Mutating a minibinder against a cyanobacterial adhesin E-like protein

The target is a surface-adhesin protein E-like domain-containing protein from Cyanobacteriota, possibly just one domain of it: MTATRKALYGFLVFFALTLSACAQTTSTPEASGEWIPVGETKDKNIISIDTGKYSKKDKTATVWVRVDYTTQSKPTVNAIQFYGKFDCDRETYQIERKMQLGLQGETLHDEIIKMESQKPPSDSTEGVVLERVCFENKAGNRF

The starting binder is a helical miniprotein of 64 residues: SPEEKVEELVELYKEGKLSYEEAIFEFVDYLKEIAKREGKTYMQVFKENLNLFAELFRLLDEAA

The two are predicted to dock like this:
Amino acid sequence: MTATRKALYGFLVFFALTLSACAQTTSTPEASGEWIPVGETKDKNIISIDTGKYSKKDKTATVWVRVDYTTQSKPTVNAIQFYGKFDCDRETYQIERKMQLGLQGETLHDEIIKMESQKPPSDSTEGVVLERVCFENKAGNRF
Amino acid sequence: SPEEKVEELVELYKEGKLSYEEAIFEFVDYLKEIAKREGKTYMQVFKENLNLFAELFRLLDEAA
């Protein structure tokens, strides 16, 4: 092999590795960990939003949502987190990423979600969050 | 105690001195103070008090 072929081969291998690393690039920000409870599910699990990475612009809110289980229904899953986009005018949501967390906070599952906008049931996790991020509250912008 | 704090915040809400959301933020701030005093993370204290968050929501909703 000539020196030119070795250099080209090294570039292709390096370029291919970088392309593979970027194949799963997500635009979702990392959760800040500033979890503020906003409600509960009908099963009494606690729903929180990450106010440190909360964004609301033109009636659209994007936020990490966390559900902490208060009862032991899944012995290895302690909490779920999802990154949601909430449309306040249409009263719809989209989940863009969903995670399952273990008992020590370790990531058990992390999935990029592609879904159509949906109207949530009012008693669902997404319905509770939609209500909290889309309606004004007397505490101003703390939610 | 966290239990006494919940009762205090619900009373202030019933008196109109706090909003629903302010009561929640005040309880979060109280738990952050406990975490600092006990050398714990906020999430440790948060997880230890999930049932009190449920109680806080229940009591605030009843008073609404």
């Amino acid at each position: 092999m000539t020196a030119t072929r070795k250099a080209l081969y090294g570039f292709l291998v390096f370029f291919a590795l970088t392309l593979s690393a970027c194949a799963q690039t997500t635009s979702t920000p990392e959760a800040s960990g500033e979890w503020i409870p906003v409600g509960e599910t009908k099963d009494k699990n606690i729903i929180s939003i990450d106010t440190g990475k909360y964004s609301k612009k033109d009636k659209t809110a994007t936020v990490w949502v966390r559900v902490d289980y208060t009862t032991q229904s899944k012995p290895t899953v302690n909490a779920i987190q999802f990154y949601g986009k909430f449309d306040c005018d249409r009263e719809t949501y989209q989940i863009e990423r969903k995670m399952q967390l273990g008992l020590q906070g370790e990531t058990l599952h992390d999935e990029i979600i592609k879904m159509e906008s949906q109207k949530p049931p009012s008693d669902s996790t997404e319905g509770v969050v939609l209500e909290r991020v889309c309606f004004e509250n007397k505490a101003g912008n703390r939610f | 105690s966290p239990e006494e704090k919940v009762e205090e915040l619900v009373e202030l809400y019933k008196e109109g001195k706090l909003s629903y959301e302010e009561a929640i933020f005040e309880f979060v701030d109280y738990l952050k103070e406990i975490a600092k005093r006990e050398g714990k993370t906020y999430m440790q204290v948060f997880k230890e008090n999930l049932n009190l968050f449920a109680e806080l929501f229940r009591l605030l909703d009843e008073a609404a």

The site centers on the target strand running from Trp35 to Gly39, with Ile46, Arg66 and Asp68 on nearby strands. The binder's helix 3 lies across these, while its helix 2 meets the target's Ile36, Arg132 and Phe143. Every structure and outcome here is computed, and none is a laboratory measurement. Mutations are always in the binder, and each variant is built on and compared with the best design so far, which I call the template.

1. The first variant carries Phe46→Tyr and Leu50→Ser, and it is predicted to bind less strongly than the template. In the template, binder Phe46 rests on target Pro37, and binder Leu50 lies against target Ile46, Asp68 and Thr70. The variant has no reliable placement, so there are no new contacts to read. Both mutations add a hydroxyl to a greasy surface, and serine also removes bulk. Either could be responsible, and neither is kept.

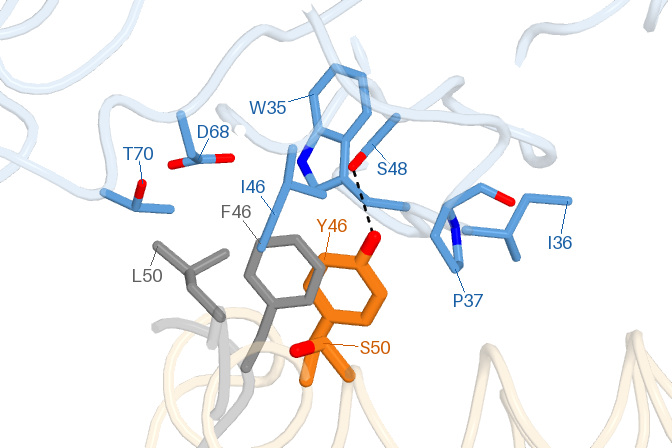
Phe46→Tyr and Leu50→Ser near target Pro37, Ile46, Asp68 and Thr70, with old side chains in gray, new ones in orange and target residues in blue. Here and below, any dashes link polar atoms that lie close in one sampled model; a bond that most other predictions lack is treated as absent in the text.

2. Here Glu21→Arg and Phe25→His are examined together, and predicted binding is essentially unaffected. Binder Glu21 forms a salt bridge with target Arg132. The arginine gives that up, lying along target Asn141, Arg142 and Phe143 with a backbone-to-backbone hydrogen bond to Asn141. Histidine at 25 keeps the contact with target Ile36 but loses Phe143. The salt bridge looks replaceable, though gains and losses may be cancelling. The template stays.

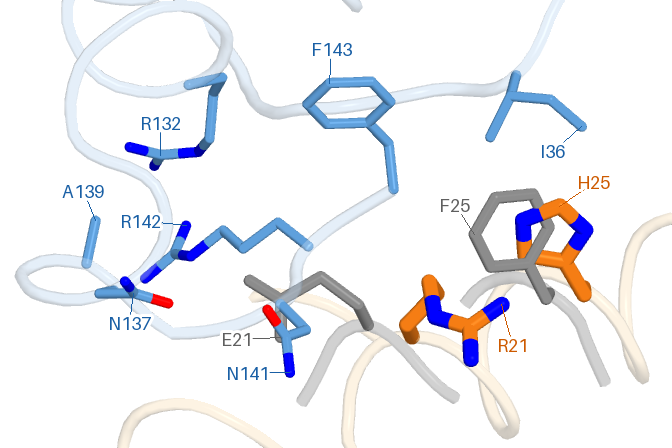
Glu21→Arg and Phe25→His with target Ile36, Arg132, Asn141, Arg142 and Phe143.

3. Between the template and the variant with Phe25→Tyr and Phe53→Trp, the better predicted binder is the variant. The tyrosine stays on target Ile36 and lets go of Phe143, while the tryptophan covers the same target Pro37 and Ile46 as before, with a larger ring. Binder Ile24 now reaches Pro37 and binder Phe46 reaches Ile46, although binder Tyr42 loses its hydrogen bond to the backbone of target Trp35. Fuller hydrophobic packing is a plausible explanation, but the credit can't be divided. Both mutations enter the template.

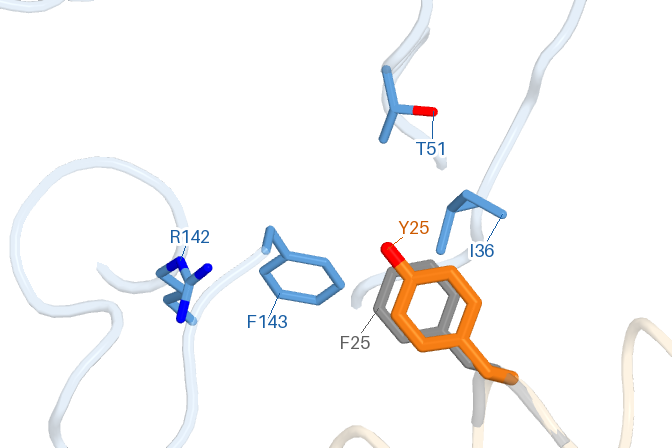
Phe25→Tyr with target Ile36, Thr51, Arg142 and Phe143.

4. The Tyr25→Thr variant, set against the template, is a weaker binder in the model. The tyrosine ring lies on target Ile36, whereas threonine makes no lasting contact with the target. Binder Glu21 also loses target Phe143 and binder Ile24 loses Pro37, against a new contact between binder Tyr20 and target Lys138. Phenylalanine, histidine and tyrosine all reach Ile36, so I infer that this position needs the reach of a ring. Tyr25 stays.

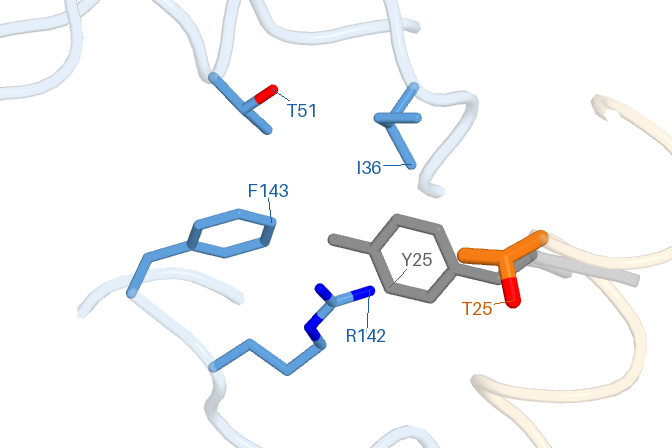
Tyr25→Thr with target Ile36, Thr51, Arg142 and Phe143.

5. What Tyr20→Glu and Lys47→Tyr do together, basically, is reduce predicted binding. Glutamate at 20 replaces a hydrogen bond and packing against target Arg132 with a salt bridge. Binder Lys47 has a salt bridge to target Asp68 and hydrogen bonds to Asn78, but sits near the like charge of Arg66. Tyrosine there hydrogen-bonds to both Arg66 and Asp68. These look like reasonable exchanges, so the new contacts don't explain the result, though binder Phe46 does slip off target Ile46. Neither mutation is kept.

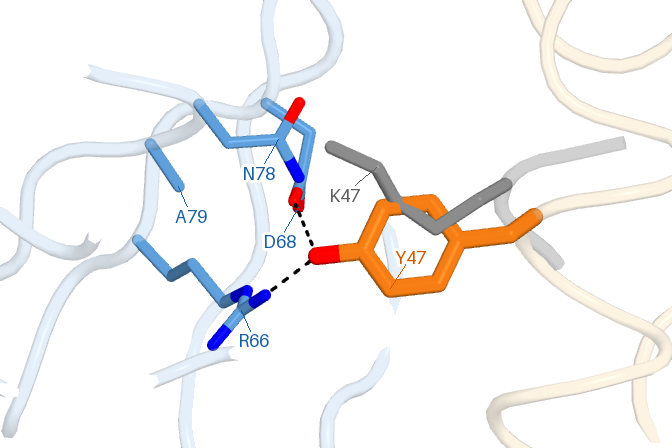
Lys47→Tyr with target Arg66, Asp68 and Asn78.

6. The Lys47→Ile mutation compromises predicted affinity for the target. Isoleucine only grazes target Arg66 and Asp68, and the lysine's polar bonds are gone. Elsewhere, binder Phe46 again loses target Ile46, binder Asp61 comes near the like charge of target Glu40, and binder Tyr20 gains Lys138. A purely hydrocarbon side chain may suit this charged spot poorly, or the cost may lie in those indirect changes. The template is unchanged.

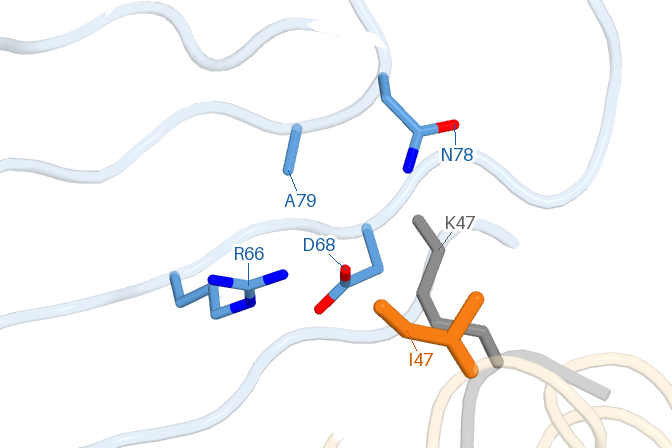
Lys47→Ile with target Arg66, Asp68 and Asn78.

7. Next comes Ile24→Phe with Tyr25→Ile, a variant predicted to bind far less strongly than the template. The original residues cover target Pro37 and Ile36 respectively, and the model can't dock the variant with any confidence. Removing the ring at 25 echoes the threonine result, and a phenylalanine at 24 might crowd the strand, but the two effects aren't separable. Both are dropped.

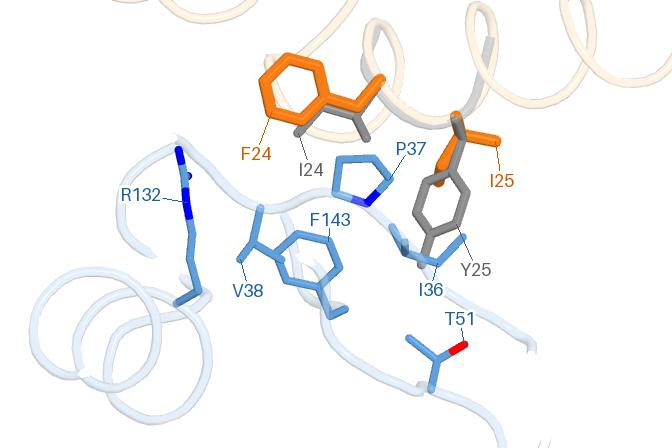
Ile24→Phe and Tyr25→Ile, laid onto the template's pose, with target Ile36, Pro37 and Val38.

8. With Phe46→Lys and Trp53→Phe, modelled binding is greatly diminished. Both template rings lie on target Pro37 and Ile46, with binder Phe46 also touching target Asp68, and the variant finds no dependable binding position. Phenylalanine at 53 docks well enough in the starting design, so I suspect the lysine more, since it brings a charge onto a hydrophobic patch. It isn't tested alone, however. The template keeps both rings.

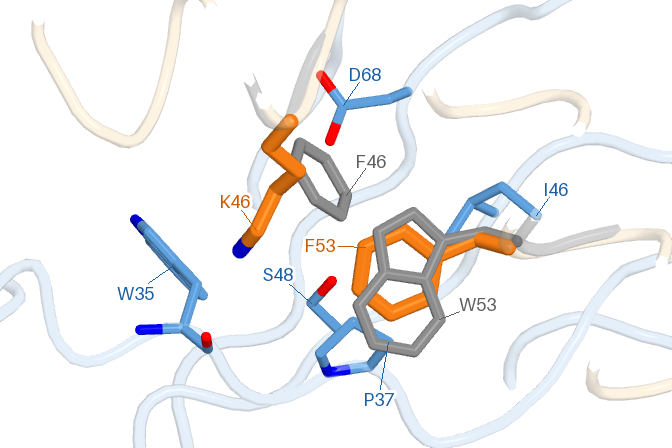
Phe46→Lys and Trp53→Phe, laid onto the template's pose, with target Pro37, Ile46 and Asp68.

9. Of the template and the variant with Tyr20→Trp and Phe57→His, the template is by far the better predicted binder. Binder Tyr20 hydrogen-bonds to target Arg132, and binder Phe57 lies along target Pro37, Val38 and Gly39. How the variant would sit is uncertain. Glycine has no side chain, so it leaves a flat stretch that a nonpolar ring can cover, and histidine may be too small and polar for that. The tryptophan could contribute too, and neither goes forward.

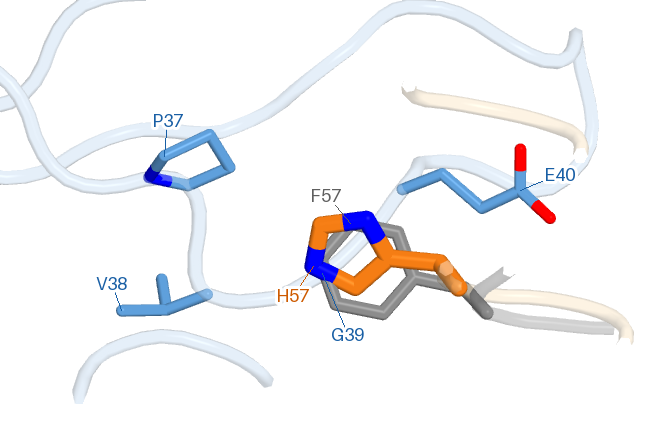
Phe57→His with target Pro37, Val38, Gly39 and Glu40.

10. The variant with Leu50→Ala and Phe57→Tyr is expected to be a much weaker binder than the template. Again no trustworthy complex emerges. Alanine would leave a gap where the leucine meets target Ile46, Asp68 and Thr70, and tyrosine adds a hydroxyl to the ring over target Pro37 to Gly39. Each fits the earlier trouble at these positions, without showing which matters more. Both are discarded.

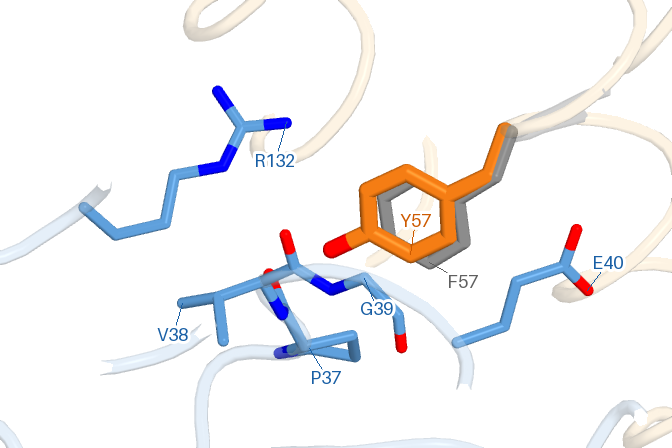
Phe57→Tyr, laid onto the template's pose, with target Pro37, Val38, Gly39 and Glu40.

11. The computed effect of Tyr42→Gln and Leu50→Met is to reduce binding. Position 42 is only in glancing contact with target Trp35 before and after. The methionine, though, leaves the leucine's partners for target Pro37, Gly39 and Glu40, and the whole binder shifts. Binder Ile24 moves from target Pro37 to Ile36, and binder Met43 from Arg66 to Asp68. Leucine's branched shape may help fix the position of helix 3, although the glutamine could share the blame. The template stands.

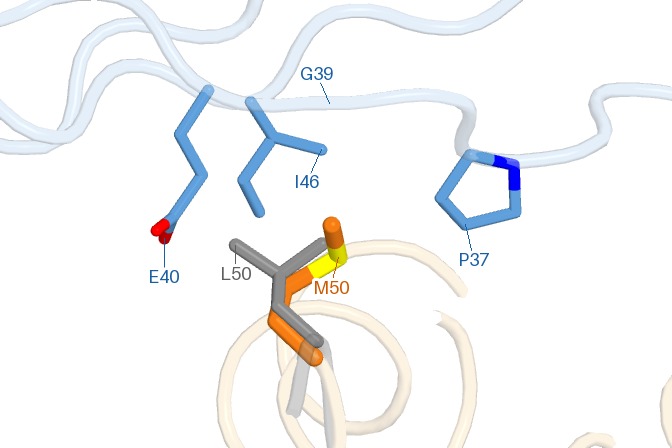
Leu50→Met, with the old binder laid onto the new pose, beside target Pro37, Gly39, Glu40 and Ile46.

12. The Phe57→Lys mutation severely compromises predicted affinity. The ring over target Pro37, Val38 and Gly39 is gone, and the model no longer settles on a bound arrangement. As a lone mutation, this ties the loss to position 57. Target Glu40 is nearby, but the chance of a salt bridge apparently can't replace a flat hydrophobic face. Phe57 is retained.

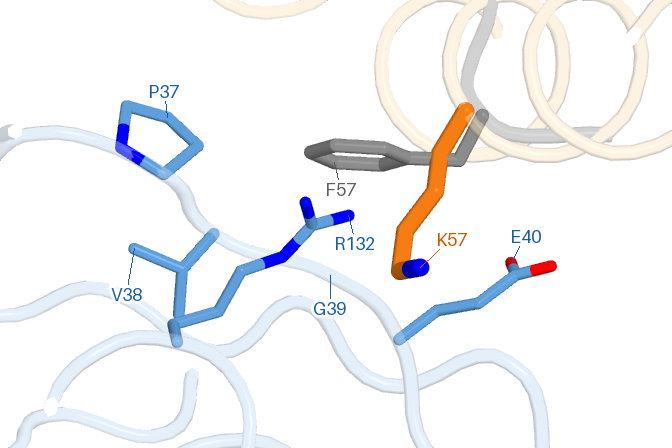
Phe57→Lys, laid onto the template's pose, with target Pro37, Val38, Gly39 and Glu40.

13. For Glu21→Met with Ala54→Asn, the prediction is stronger binding than the template's. Glu21, which in this template just lies against target Phe143, gives way to a methionine that brushes it along with Ile36, Pro37, Val38 and Asn141. Ala54 hardly reaches target Glu40 and Ile46, whereas asparagine hydrogen-bonds to Glu40 and to the backbone of target Lys44. Binder Leu50 loses its contact with target Asp68. The new hydrogen bonds are an attractive explanation, but the methionine may help as well. Both join the template.

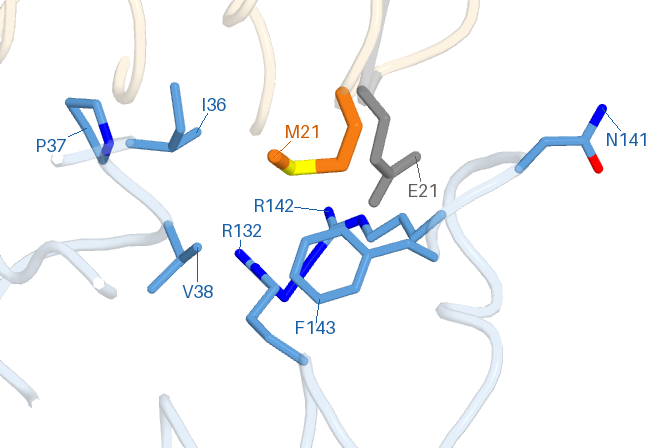
Glu21→Met with target Ile36, Pro37, Val38, Asn141 and Phe143.

14. Here the pair is Met43→Trp and Phe57→Arg, and predicted binding is sharply diminished. In the template, binder Met43 sits against target Trp35 and Arg66, and binder Phe57 now spans target Pro37 to Glu40 plus Ile46. The variant can't be placed convincingly. Arginine probably has the same problem as lysine at 57, so this says little about the tryptophan. Neither is adopted.

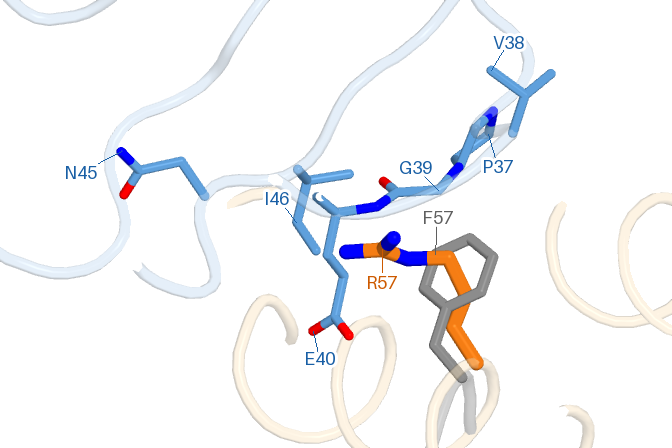
Phe57→Arg, laid onto the template's pose, with target Pro37, Val38, Gly39, Glu40 and Ile46.

15. Comparing the template with the Ile24→Val variant, the much better predicted binder is the template. Valine is only one methylene smaller, yet it contacts target Ile36 instead of Pro37, and the binder moves. Binder Tyr25 and Val28 both leave Ile36, for target Thr51 and Glu34 respectively, and binder Phe46 loses target Asp68. Isoleucine seems to act as a spacer that keeps helix 2 in register, which would also fit the result with the bulkier phenylalanine. Ile24 stays.

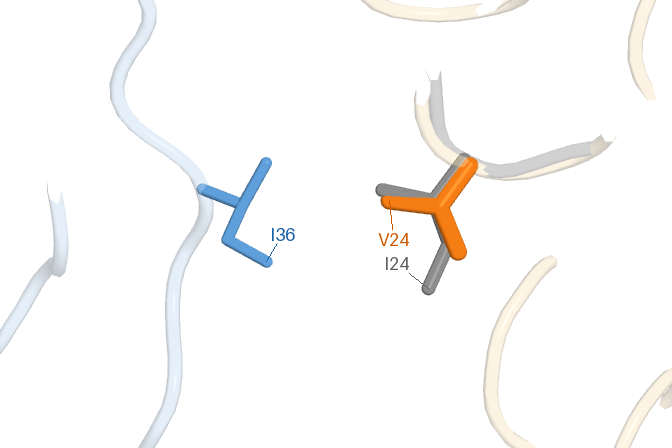
Ile24→Val, with the old binder laid onto the new pose, beside target Ile36.

16. The Trp53→Arg variant is modelled as a far weaker binder than the template. Tryptophan covers target Pro37 and Ile46, and with arginine no credible docking remains. Arginine is large too, but those nonpolar partners offer nothing to offset burying its charge. Position 53 appears to need hydrophobic bulk, and the tryptophan is kept.

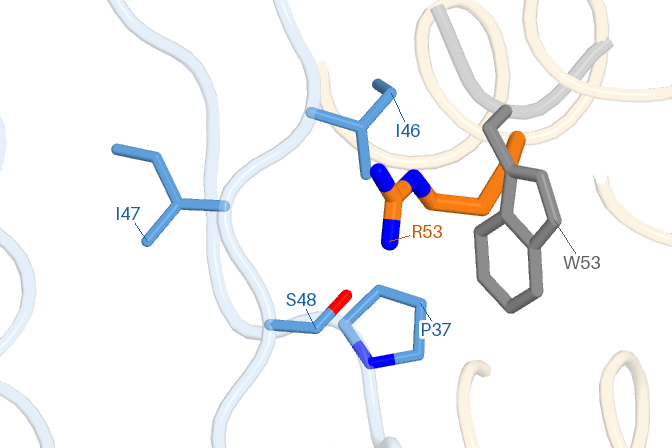
Trp53→Arg, laid onto the template's pose, with target Pro37, Ile46 and Ser48.

17. What Tyr20→Glu and Met21→Glu do is reduce predicted binding by a large margin. Tyr20 only skims target Arg132 in this template, and the glutamate holds no steady contact at all. Glutamate at 21 returns to target Phe143, while binder Lys47 loses its hydrogen bond to the backbone of target Asn78. These modest changes don't account for so large a drop. It is clear only that neither acid forms a salt bridge with Arg132 here. Both are left out.

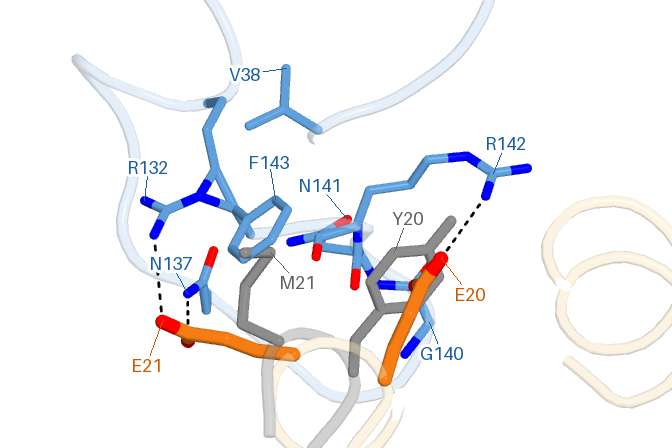
Tyr20→Glu and Met21→Glu with target Val38, Arg132, Asn141 and Phe143.

18. The Lys47→Thr mutation boosts predicted affinity for the target. Threonine gives up the salt bridge to target Asp68 and the hydrogen bonds to Asn78, and only lightly touches Arg66 and Asp68. It also removes the positive charge beside Arg66. Binder Tyr42 settles against target Trp35 and binder Leu50 regains Asp68, which binder Phe46 loses. Isoleucine removes the same charge and fares worse, on an earlier template, so charge relief can't be the whole story. A small polar side chain may simply let its neighbors seat better. Thr47 is carried forward.

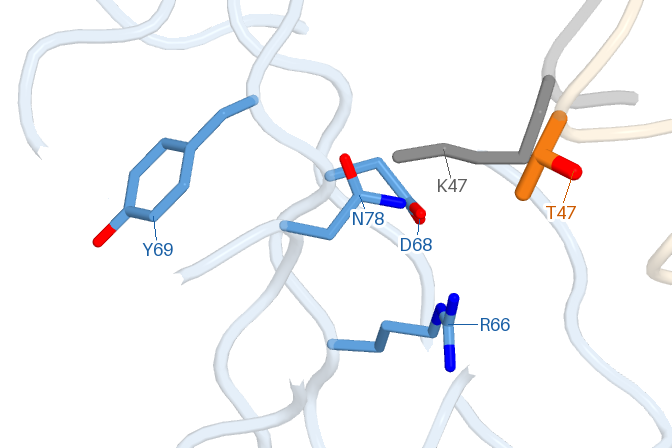
Lys47→Thr with target Arg66, Asp68, Tyr69 and Asn78.

That variant is the best design overall. It carries Glu21→Met, Phe25→Tyr, Lys47→Thr, Phe53→Trp and Ala54→Asn, and is predicted to bind far better than the start, with a confidently modelled interface: SPEEKVEELVELYKEGKLSYMEAIYEFVDYLKEIAKREGKTYMQVFTENLNLWNELFRLLDEAA

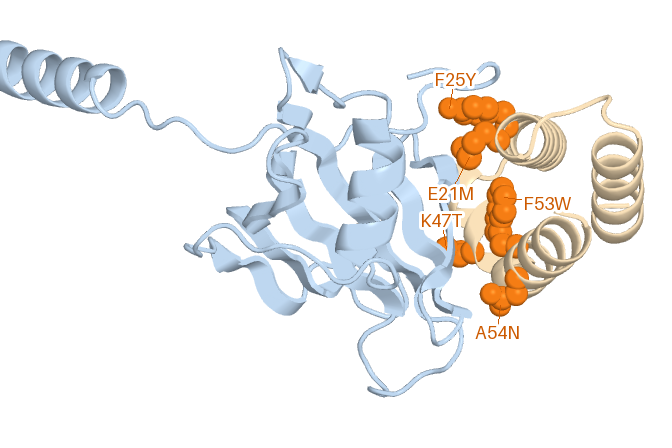
The whole final complex, with the target in pale blue, the binder in pale orange and side chains that differ from the start as orange spheres.

So what does this target want? The predictions favor a hydrophobic face over its Ile36, Pro37, Gly39 and Ile46. On binder helix 3, that means large nonpolar rings at 53 and 57, supported by Phe46 and Leu50, although the evidence for those last two comes only from paired mutations. On helix 2, it means isoleucine at 24 against target Pro37, and a ring at 25 against target Ile36. In the final model, Tyr25 also hydrogen-bonds to the backbone of target Arg142.

Around that core, the predictions favor uncharged side chains at three binder positions: threonine at 47 beside target Arg66 and Asp68, and, as a pair, asparagine at 54 bonding to target Glu40 and Lys44 with methionine at 21 against target Arg132. They argue against positive charges at 53 or 57, trimming 24 or 25, and isoleucine at 47. Adding acids to chase Arg132 also finds no support, since a salt bridge in the model is no guarantee of better predicted binding.